# A nanobody against a helical face of a Massilia DUF86 protein

A surface that mixes oily side chains with carboxylates poses a chemical problem: a binder must cover the first without stranding the second away from water. The site studied here, on a DUF86 domain-containing protein from Massilia, was such a surface, mostly helical and edged by a loop.

Target sequence: MSSPVLKAKSRIADALNAVDLVEQRLKNVSQSTLAGESILLDACAYRIGVIGEAISYAKTFAPTVFAKNAPRSFSWDEVVALRNHLYHDYNMVTAQAVLMFAKSLAELRLALANAQGAL

Starting nanobody: EVQLVESGGGTVQPGGSLRLSCEVSGTVSHIATMGWDRQAPGKQRELVATISGSWILKYADSVKGRFAISRDKDKNTVYLEMNNLKPEDTAVYYCDVRDRPGPGDPLTHSWGQGTQVTVSS

In silico complex, binder last:
């Protein structure tokens, strides 16, 4: 039984949980409210980081699986890089960017689930 | 090597609309920052709008609510939709791309020759 396969599946499960947490935390949250909530923005940025690290790990293990199950509207690489952009660009952990990413969560969840099932 | 070709400029009355396009040739990473600057005669070049990846959009305060940047990844094209144009939007508009595809790769920055937008009655 391959330890790397089990680790990859576990990391994707962590990513799926993080997707759910970001979606839940932003439920019914307006852009103006989020712009004033630095603790919530930081919590979302942390979970975005968890998602990115999980993708990076699992994609390195199974690049063909991830290529075949990539989302249509964005790439795995964009998700992996997103947290660095959020911290690096002026705390442009802005309400706009986080809420824009949140609009992609349904597609991301599906792509992650499909990739996990194909491991 | 990346080449950029802007199009869609022209002359329009105040309140009018234009759509600028920038076709990007060559390899550009999915995490690249693409955008539009402008330069009016006698003024400094200023940022108008950028898009980094799919989710990080920035606009100059003077164009917020009137301009929209977007990217078509299939065609490797960046758009700037300009609505409710004002005489102060008159400028040469330049498309630019900043890209660092992977760790250790140099940051590259390319821009085109520009397209003229003129807003006058």
């Amino acid at each position: 039984m391959s330890s790397p396969v089990l680790k990859a599946k576990s990391r994707i499960a962590d990513a799926l949980n993080a997707v759910d947490l970001v979606e839940q935390r932003l439920k019914n949250v307006s852009q103006s409210t989020l712009a004033g909530e630095s603790i919530l923005l930081d919590a979302c940025a942390y979970r975005i980081g968890v998602i990115g690290e999980a993708i990076s790990y699992a994609k390195t293990f199974a690049p063909t699986v991830f290529a075949k199950n990539a989302p249509r509207s964005f790439s795995w690489d964009e998700v992996v890089a997103l947290r660095n952009h959020l911290y690096h660009d002026y705390n442009m952990v802005t309400a706009q960017a986080v809420l824009m990413f949140a609009k992609s969560l349904a597609e991301l969840r599906l792509a992650l689930a499909n990739a996990q099932g194909a491991l | 090597e990346v080449q950029l070709v802007e199009s869609g400029g022209g002359t329009v009355q105040p309140g009018g609309s234009l759509r600028l396009s920038c076709e990007v040739s060559g390899t550009v990473s999915h995490i690249a920052t693409m955008g539009w600057d402008r330069q009016a005669p006698g003024k400094q070049r200023e940022l108008v709008a950028t898009i980094s990846g799919s989710w990080i959009l920035k606009y100059a305060d003077s164009v917020k609510g009137r301009f929209a940047i977007s990217r078509d990844k299939d065609k490797n094209t960046v758009y700037l939709e300009m609505n409710n144009l004002k005489p102060e939007d008159t400028a040469v508009y330049y498309c630019d791309v900043r890209d660092r595809p992977g760790p250790g790769d140099p940051l590259t920055h390319s821009w085109g020759q520009g397209t003229q937008v003129t807003v006058s009655s």

The structures were computed, and the effect of each change was inferred from those models rather than measured. Numbering is sequential along each chain, not by an antibody scheme. Changes always refer to the binder, while residues numbered 72 to 104 are the target's unless marked otherwise.

## CDR2 and the hydrophobic patch

The first mutant combined p.Ser52Gly, p.Trp55Tyr and p.Lys58Gly in CDR2. Ser52 had no steady contact and Lys58 grazed Asp89, but Trp55 lay against Phe74, Glu78, Val79, Leu82, Met100 and Phe101 and hydrogen-bonded to Ser104. Relative to the starting design, the mutant was predicted to bind far worse. No reliable pose emerged. Tyrosine may have underfilled the patch, or the glycines may have loosened the loop.

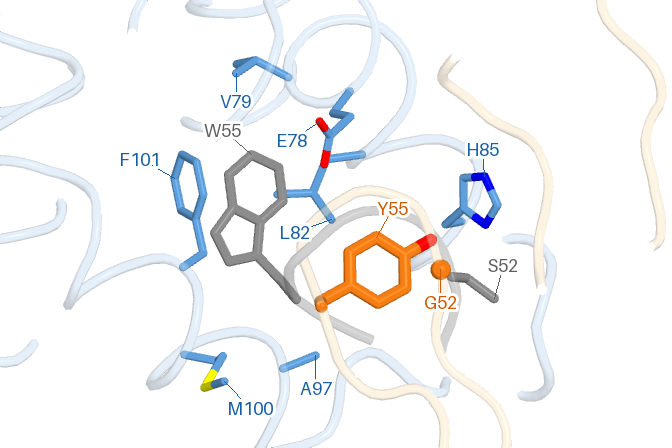
Binder changes p.Trp55Tyr and p.Ser52Gly, overlaid on the earlier pose near target Leu82 and Phe101, with old side chains gray, new ones orange and target residues blue. The close-ups each come from a single predicted structure, whose polar contacts are dashed; a bond that most other predictions lack is treated as absent in the text.

Next came p.Ile31Glu and p.Trp55Phe, replacing a CDR1 contact with Glu78 and the same indole. Their predicted effect was to reduce binding. The pose shifted, with Glu31 hydrogen-bonding to Asn84, and Phe55 no longer reached Leu82, Met100 or Ser104. A smaller ring with no hydrogen-bond donor plausibly fitted less well.

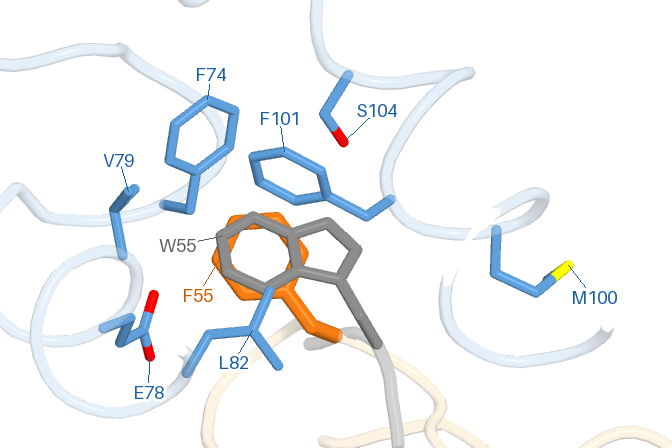
Binder p.Trp55Phe among target Phe74, Val79, Leu82 and Phe101.

The pair p.Ser52Arg and p.Ile56Met altered the idle serine and an isoleucine resting on Leu82 and His85. The modelled complex was destabilized. Arg52 hydrogen-bonded to His85, but Met56 lost Leu82, and the binder's framework Lys73 lost its salt bridge to Glu78. Those losses apparently outweighed the gain.

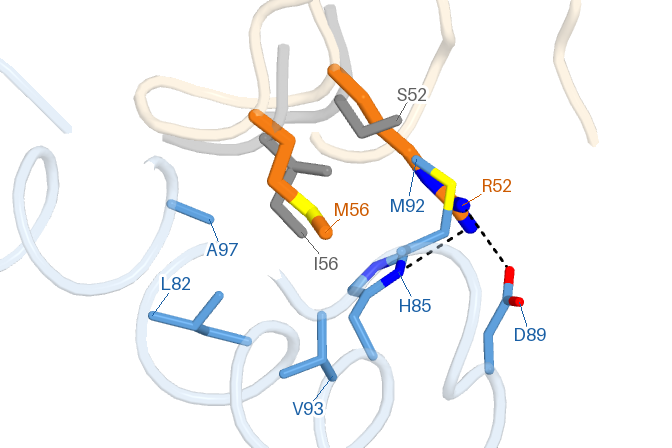
Binder p.Ile56Met and p.Ser52Arg near target Leu82 and His85.

With p.His30Phe and p.Trp55Phe, the indole was replaced along with a histidine touching Ser75 and Glu78. This was expected to make the binder bind far worse. No pose was dependable, again consistent with phenylalanine being a poor substitute for tryptophan, although position 30 may have contributed.

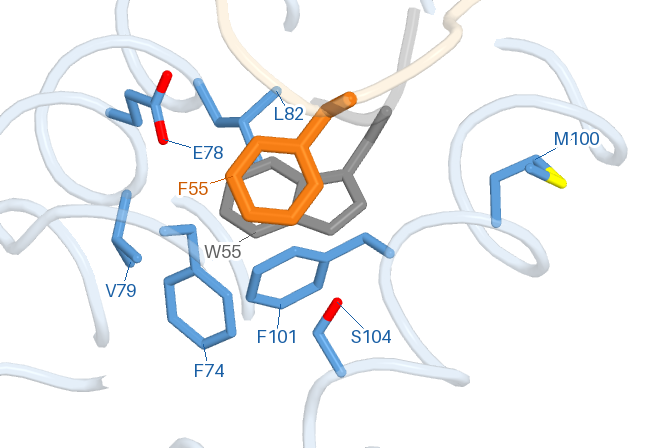
Binder p.Trp55Phe with target Phe74, Leu82 and Met100.

## Around the target's His85

The changes p.Ser52Gln and p.Gly53Asp enlarged the non-contacting Ser52 and a glycine that only brushed Glu78. They left the nanobody a stronger predicted binder and became the running best. Both new residues hydrogen-bonded to His85, while binder Ile56 gained Leu86 and Ala97, and binder Lys58 reached Val93. These gains presumably offset placing Asp53 near the like-charged Glu78.

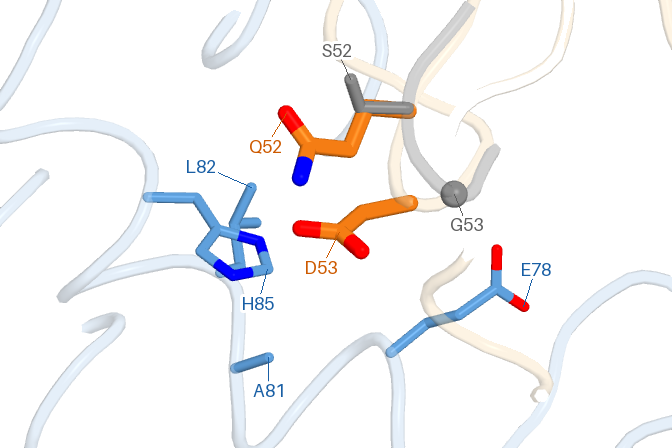
Binder p.Gly53Asp and p.Ser52Gln beside target Glu78 and His85.

On this background came p.Ile31Glu and p.Asp105Gly. Ile31 now touched Asp77, Glu78 and His85, whereas Asp105 in CDR3 had no steady partner. Relative to the running best, the mutant was predicted to bind worse. Glu31 hydrogen-bonded to His85, but binder Gln52 lost its own bond there. Another carboxylate near binder Asp53 and the target's acids may have been unwelcome.

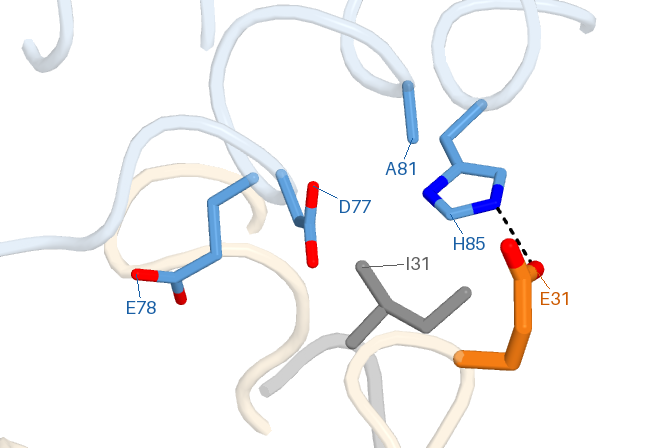
Binder p.Ile31Glu near target Asp77, Glu78 and His85.

Another mutant paired p.Ile31Glu, at that same contact, with p.His109Arg, at a CDR3 position that did not engage the target. The computed effect was reduced binding. Glu31 again bonded to His85, Arg109 found no partner, and binder Trp55 lost its backbone bond to Gln96, as in the preceding mutant. The repetition implicated Glu31 on this background.

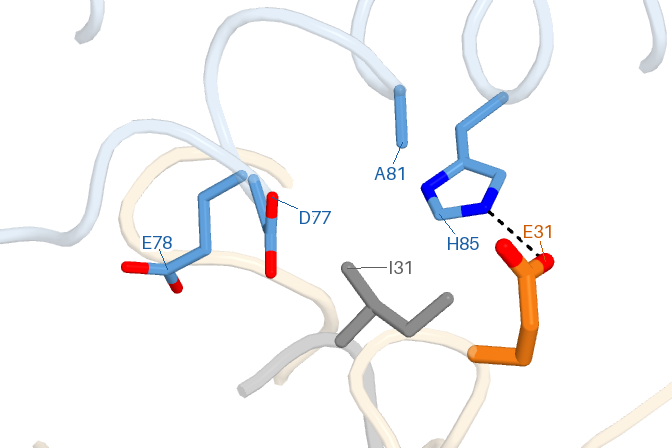
Binder p.Ile31Glu with target Asp77, Ala81 and His85.

The pair p.Ser54Asn and p.Trp55Arg replaced the indole and a serine that hydrogen-bonded to Glu78 through both side chain and backbone. Strong destabilization of the complex was predicted. No convincing pose remained, perhaps because burying arginine's charge among nonpolar residues is costly.

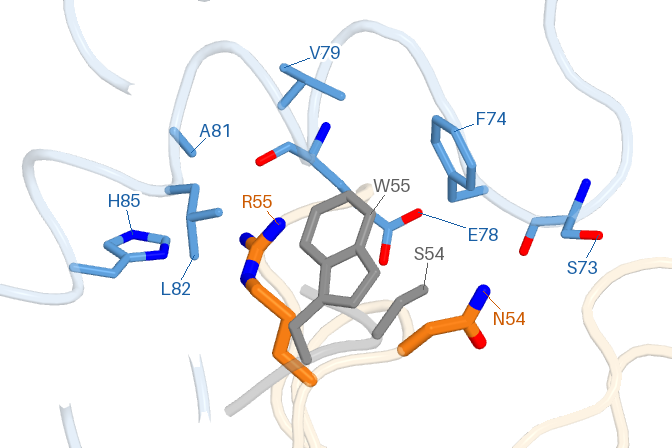
Binder p.Trp55Arg and p.Ser54Asn, overlaid on the earlier pose near target Phe74, Glu78 and Leu82.

Together, p.Gln52Ser, p.Asp53Arg and p.Ile56Leu replaced the hydrogen-bonding partners of His85 and the isoleucine beside Leu82. They were expected to make the binder bind much worse. The model could not place it confidently, so offering Glu78 an opposite charge was evidently not enough.

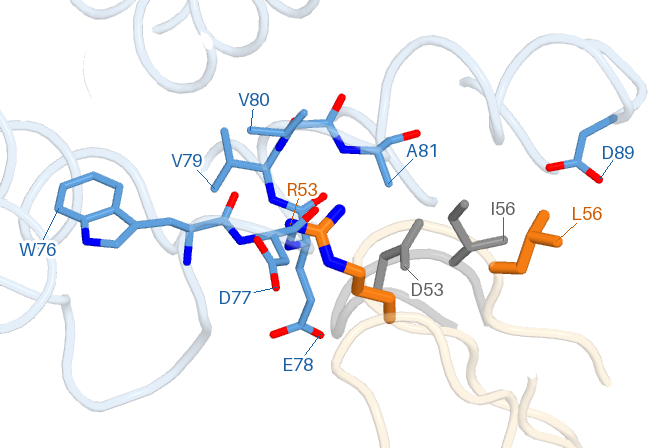
Binder p.Ile56Leu and p.Asp53Arg, overlaid on the earlier pose with target Asp77, Glu78 and Ala81.

The same positions, all touching His85, then received p.Gln52Glu, p.Asp53His and p.Ile56Leu. This left a far weaker predicted binder. Glu52 and His53 still bonded to His85, but Leu56 kept only Leu82, and binder Lys58 lost its salt bridge to Asp89. Leucine branches farther from the backbone than isoleucine, which may have spoiled the fit.

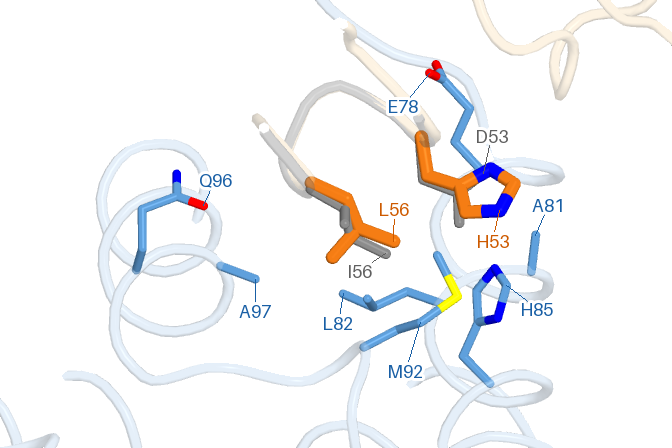
Binder p.Ile56Leu and p.Asp53His near target Leu82 and His85.

## The rim at the target's Asp77 and Glu78

The next mutant carried p.Ile31Trp, p.Ser54Thr and p.Ile56Val, altering the contacts with the acidic rim, Glu78 and Leu82, respectively. Relative to the running best, it was predicted to bind far worse. Without a trustworthy pose, crowding at 31 or 54 could not be distinguished from lost packing at 56.

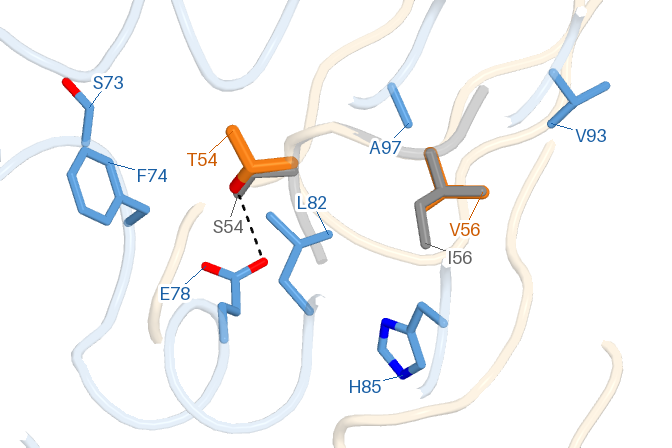
Binder p.Ile56Val and p.Ser54Thr near target Glu78 and Leu82.

The changes p.Ile31Gly and p.Asp53Gly removed side chains that both touched Glu78 and His85. Their predicted effect on binding was essentially nil, and they were not kept. The glycines only skimmed Glu78, while binder His30 gained Phe74. Relief of charge repulsion may have balanced the lost contacts.

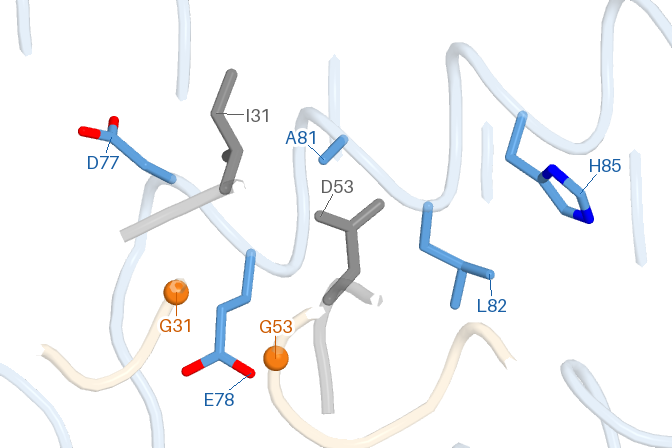
Binder p.Asp53Gly and p.Ile31Gly beside target Glu78 and His85.

With p.Ile31Tyr and p.Asp53Lys, those same neighbours of Glu78 and His85 grew instead. The modelled complex was greatly destabilized. No credible pose was found, and bulk may have mattered more than lysine's complementary charge.

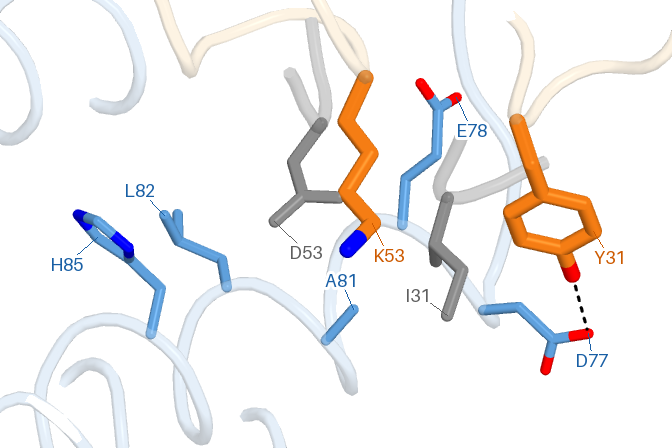
Binder p.Asp53Lys and p.Ile31Tyr facing target Asp77, Glu78 and His85.

Then p.Ile31Leu, p.Ser54Gly and p.Lys58Glu altered the rim contact, the hydroxyl bonded to Glu78 and the lysine paired with Asp89. They were predicted to make the binder bind far worse. Its placement became uncertain, plausibly because a hydrogen bond was removed and an attraction became a repulsion.

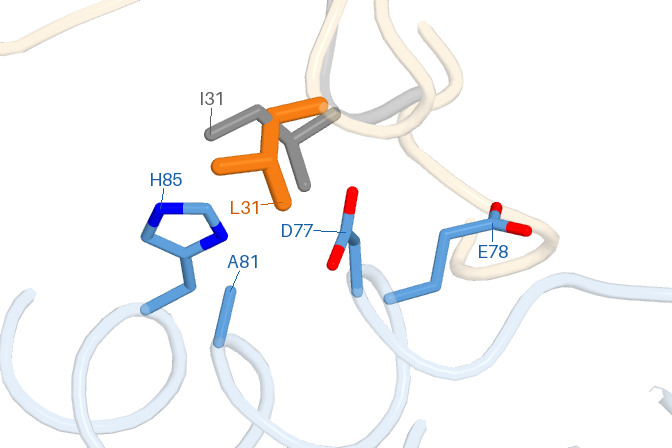
Binder p.Ile31Leu, overlaid on the earlier pose near target Asp77 and Glu78.

Those contacts with the target's acids were varied again by p.Ile31Thr, p.Ser54Ala and p.Lys58Tyr. The result was a much weaker predicted binder. In a shifted pose, Thr31 touched Asp77 and Ala81, Ala54 bonded to Glu78 only through its backbone, and Tyr58 kept Val93 without the salt bridge. The missing polar partners were a likely cause.

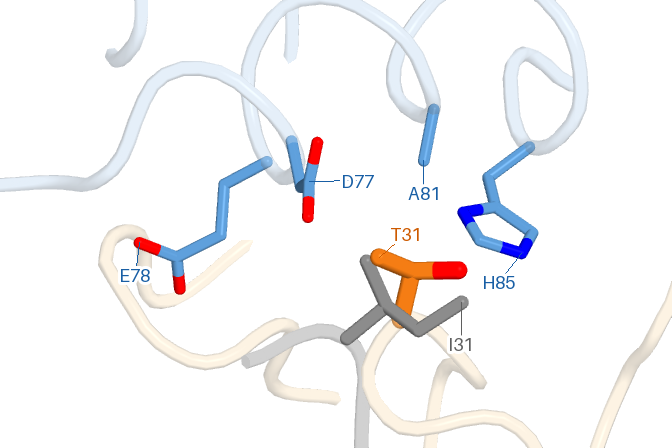
Binder p.Ile31Thr near target Asp77 and Ala81.

The pair p.Asp53Thr and p.Ile56Leu replaced a hydrogen bond to His85 and packing that extended from Leu82 to Ala97. Relative to the running best, this mutant was expected to bind far worse. Thr53 touched only Glu78, and Leu56 lost Leu86 and Ala97. Since losing Asp53 had been tolerated in the double-glycine mutant, suspicion fell on leucine or on threonine's branching.

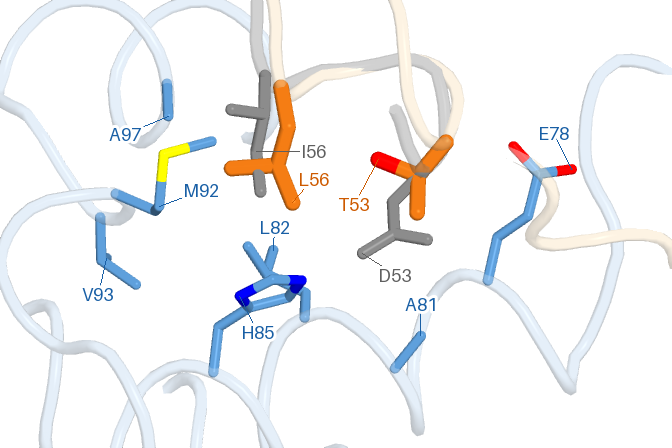
Binder p.Ile56Leu and p.Asp53Thr near target Glu78, Leu82 and Ala97.

Another mutant combined p.Ile31Glu, p.Asp53Gly and p.Pro101Arg. Ile31 and Asp53 had touched Glu78 and His85, while the binder's Pro101 in CDR3 had no steady contact. The predicted effect was improved binding, making this the running best. Glu31 now hydrogen-bonded to Ser75, despite lying near Asp77, and binder His30 engaged the loop from Arg72 to Phe74. Binder Gln52 released His85, and binder Arg101 found no partner. Removing Asp53 may have made Glu31 easier to accommodate, but no change could be credited alone.

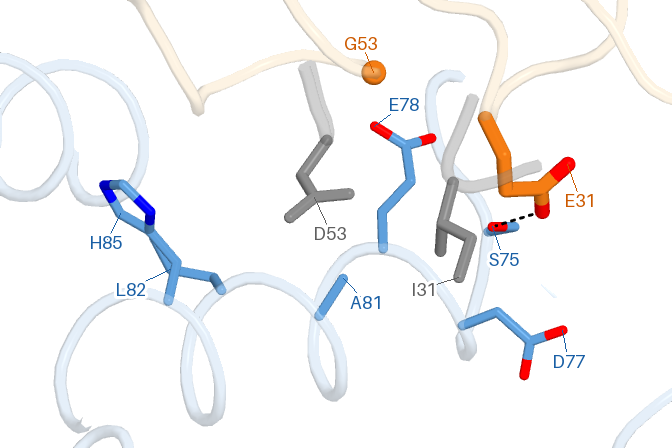
Binder p.Ile31Glu and p.Asp53Gly near target Ser75, Asp77 and Glu78.

## Behind the contact surface

The changes p.Met34His and p.Asp105Gly involved CDR1 and CDR3 residues without steady target contacts. The complex was predicted to be destabilized. Neither new residue engaged the target, and binder Tyr59 even gained a hydrogen bond to Gln96, so the contacts did not explain the result.

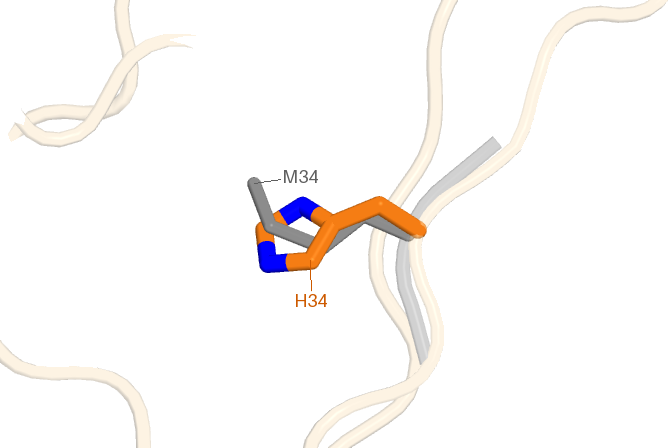
Binder p.Met34His, with no target residue close enough to draw.

## What the site asked of a binder

The best design overall carried p.Ile31Glu, p.Ser52Gln and p.Pro101Arg, with position 53 back at glycine. It was predicted to bind better than the start, with a moderately confident interface.

Final nanobody: EVQLVESGGGTVQPGGSLRLSCEVSGTVSHEATMGWDRQAPGKQRELVATIQGSWILKYADSVKGRFAISRDKDKNTVYLEMNNLKPEDTAVYYCDVRDRRGPGDPLTHSWGQGTQVTVSS

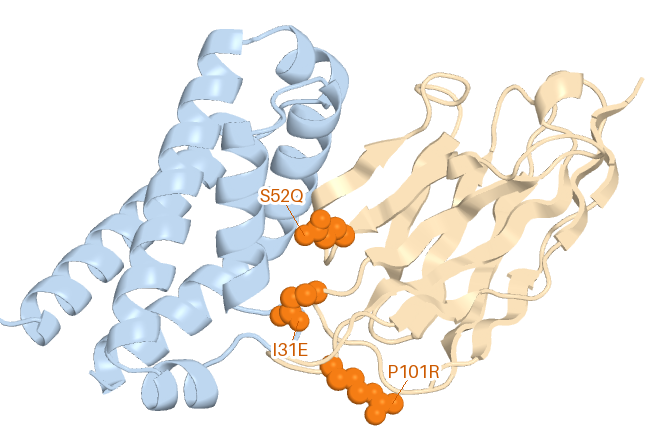
The final complex, with the target pale blue, the binder pale orange and side chains differing from the start as orange spheres.

Because changes always came in groups, the lessons were inferences. The predictions favored a CDR2 core of Trp55 on the nonpolar patch with its bond to Ser104, Ser54 offering a small hydroxyl to Glu78, and Ile56 against Leu82 and His85. Every mutant that altered this core fared worse, as did those replacing binder Lys58.

At the edge, they favored binder His30 along the target's loop, binder Lys73 paired with Glu78, and binder Asp74 paired with Arg72. Position 31 depended on context: glutamate was favored only alongside binder Gly53 and Arg101, when it reached Ser75. The predictions argued against bulky or basic residues at 53, large aromatics at 31, and any trade of core packing for another hydrogen bond to His85.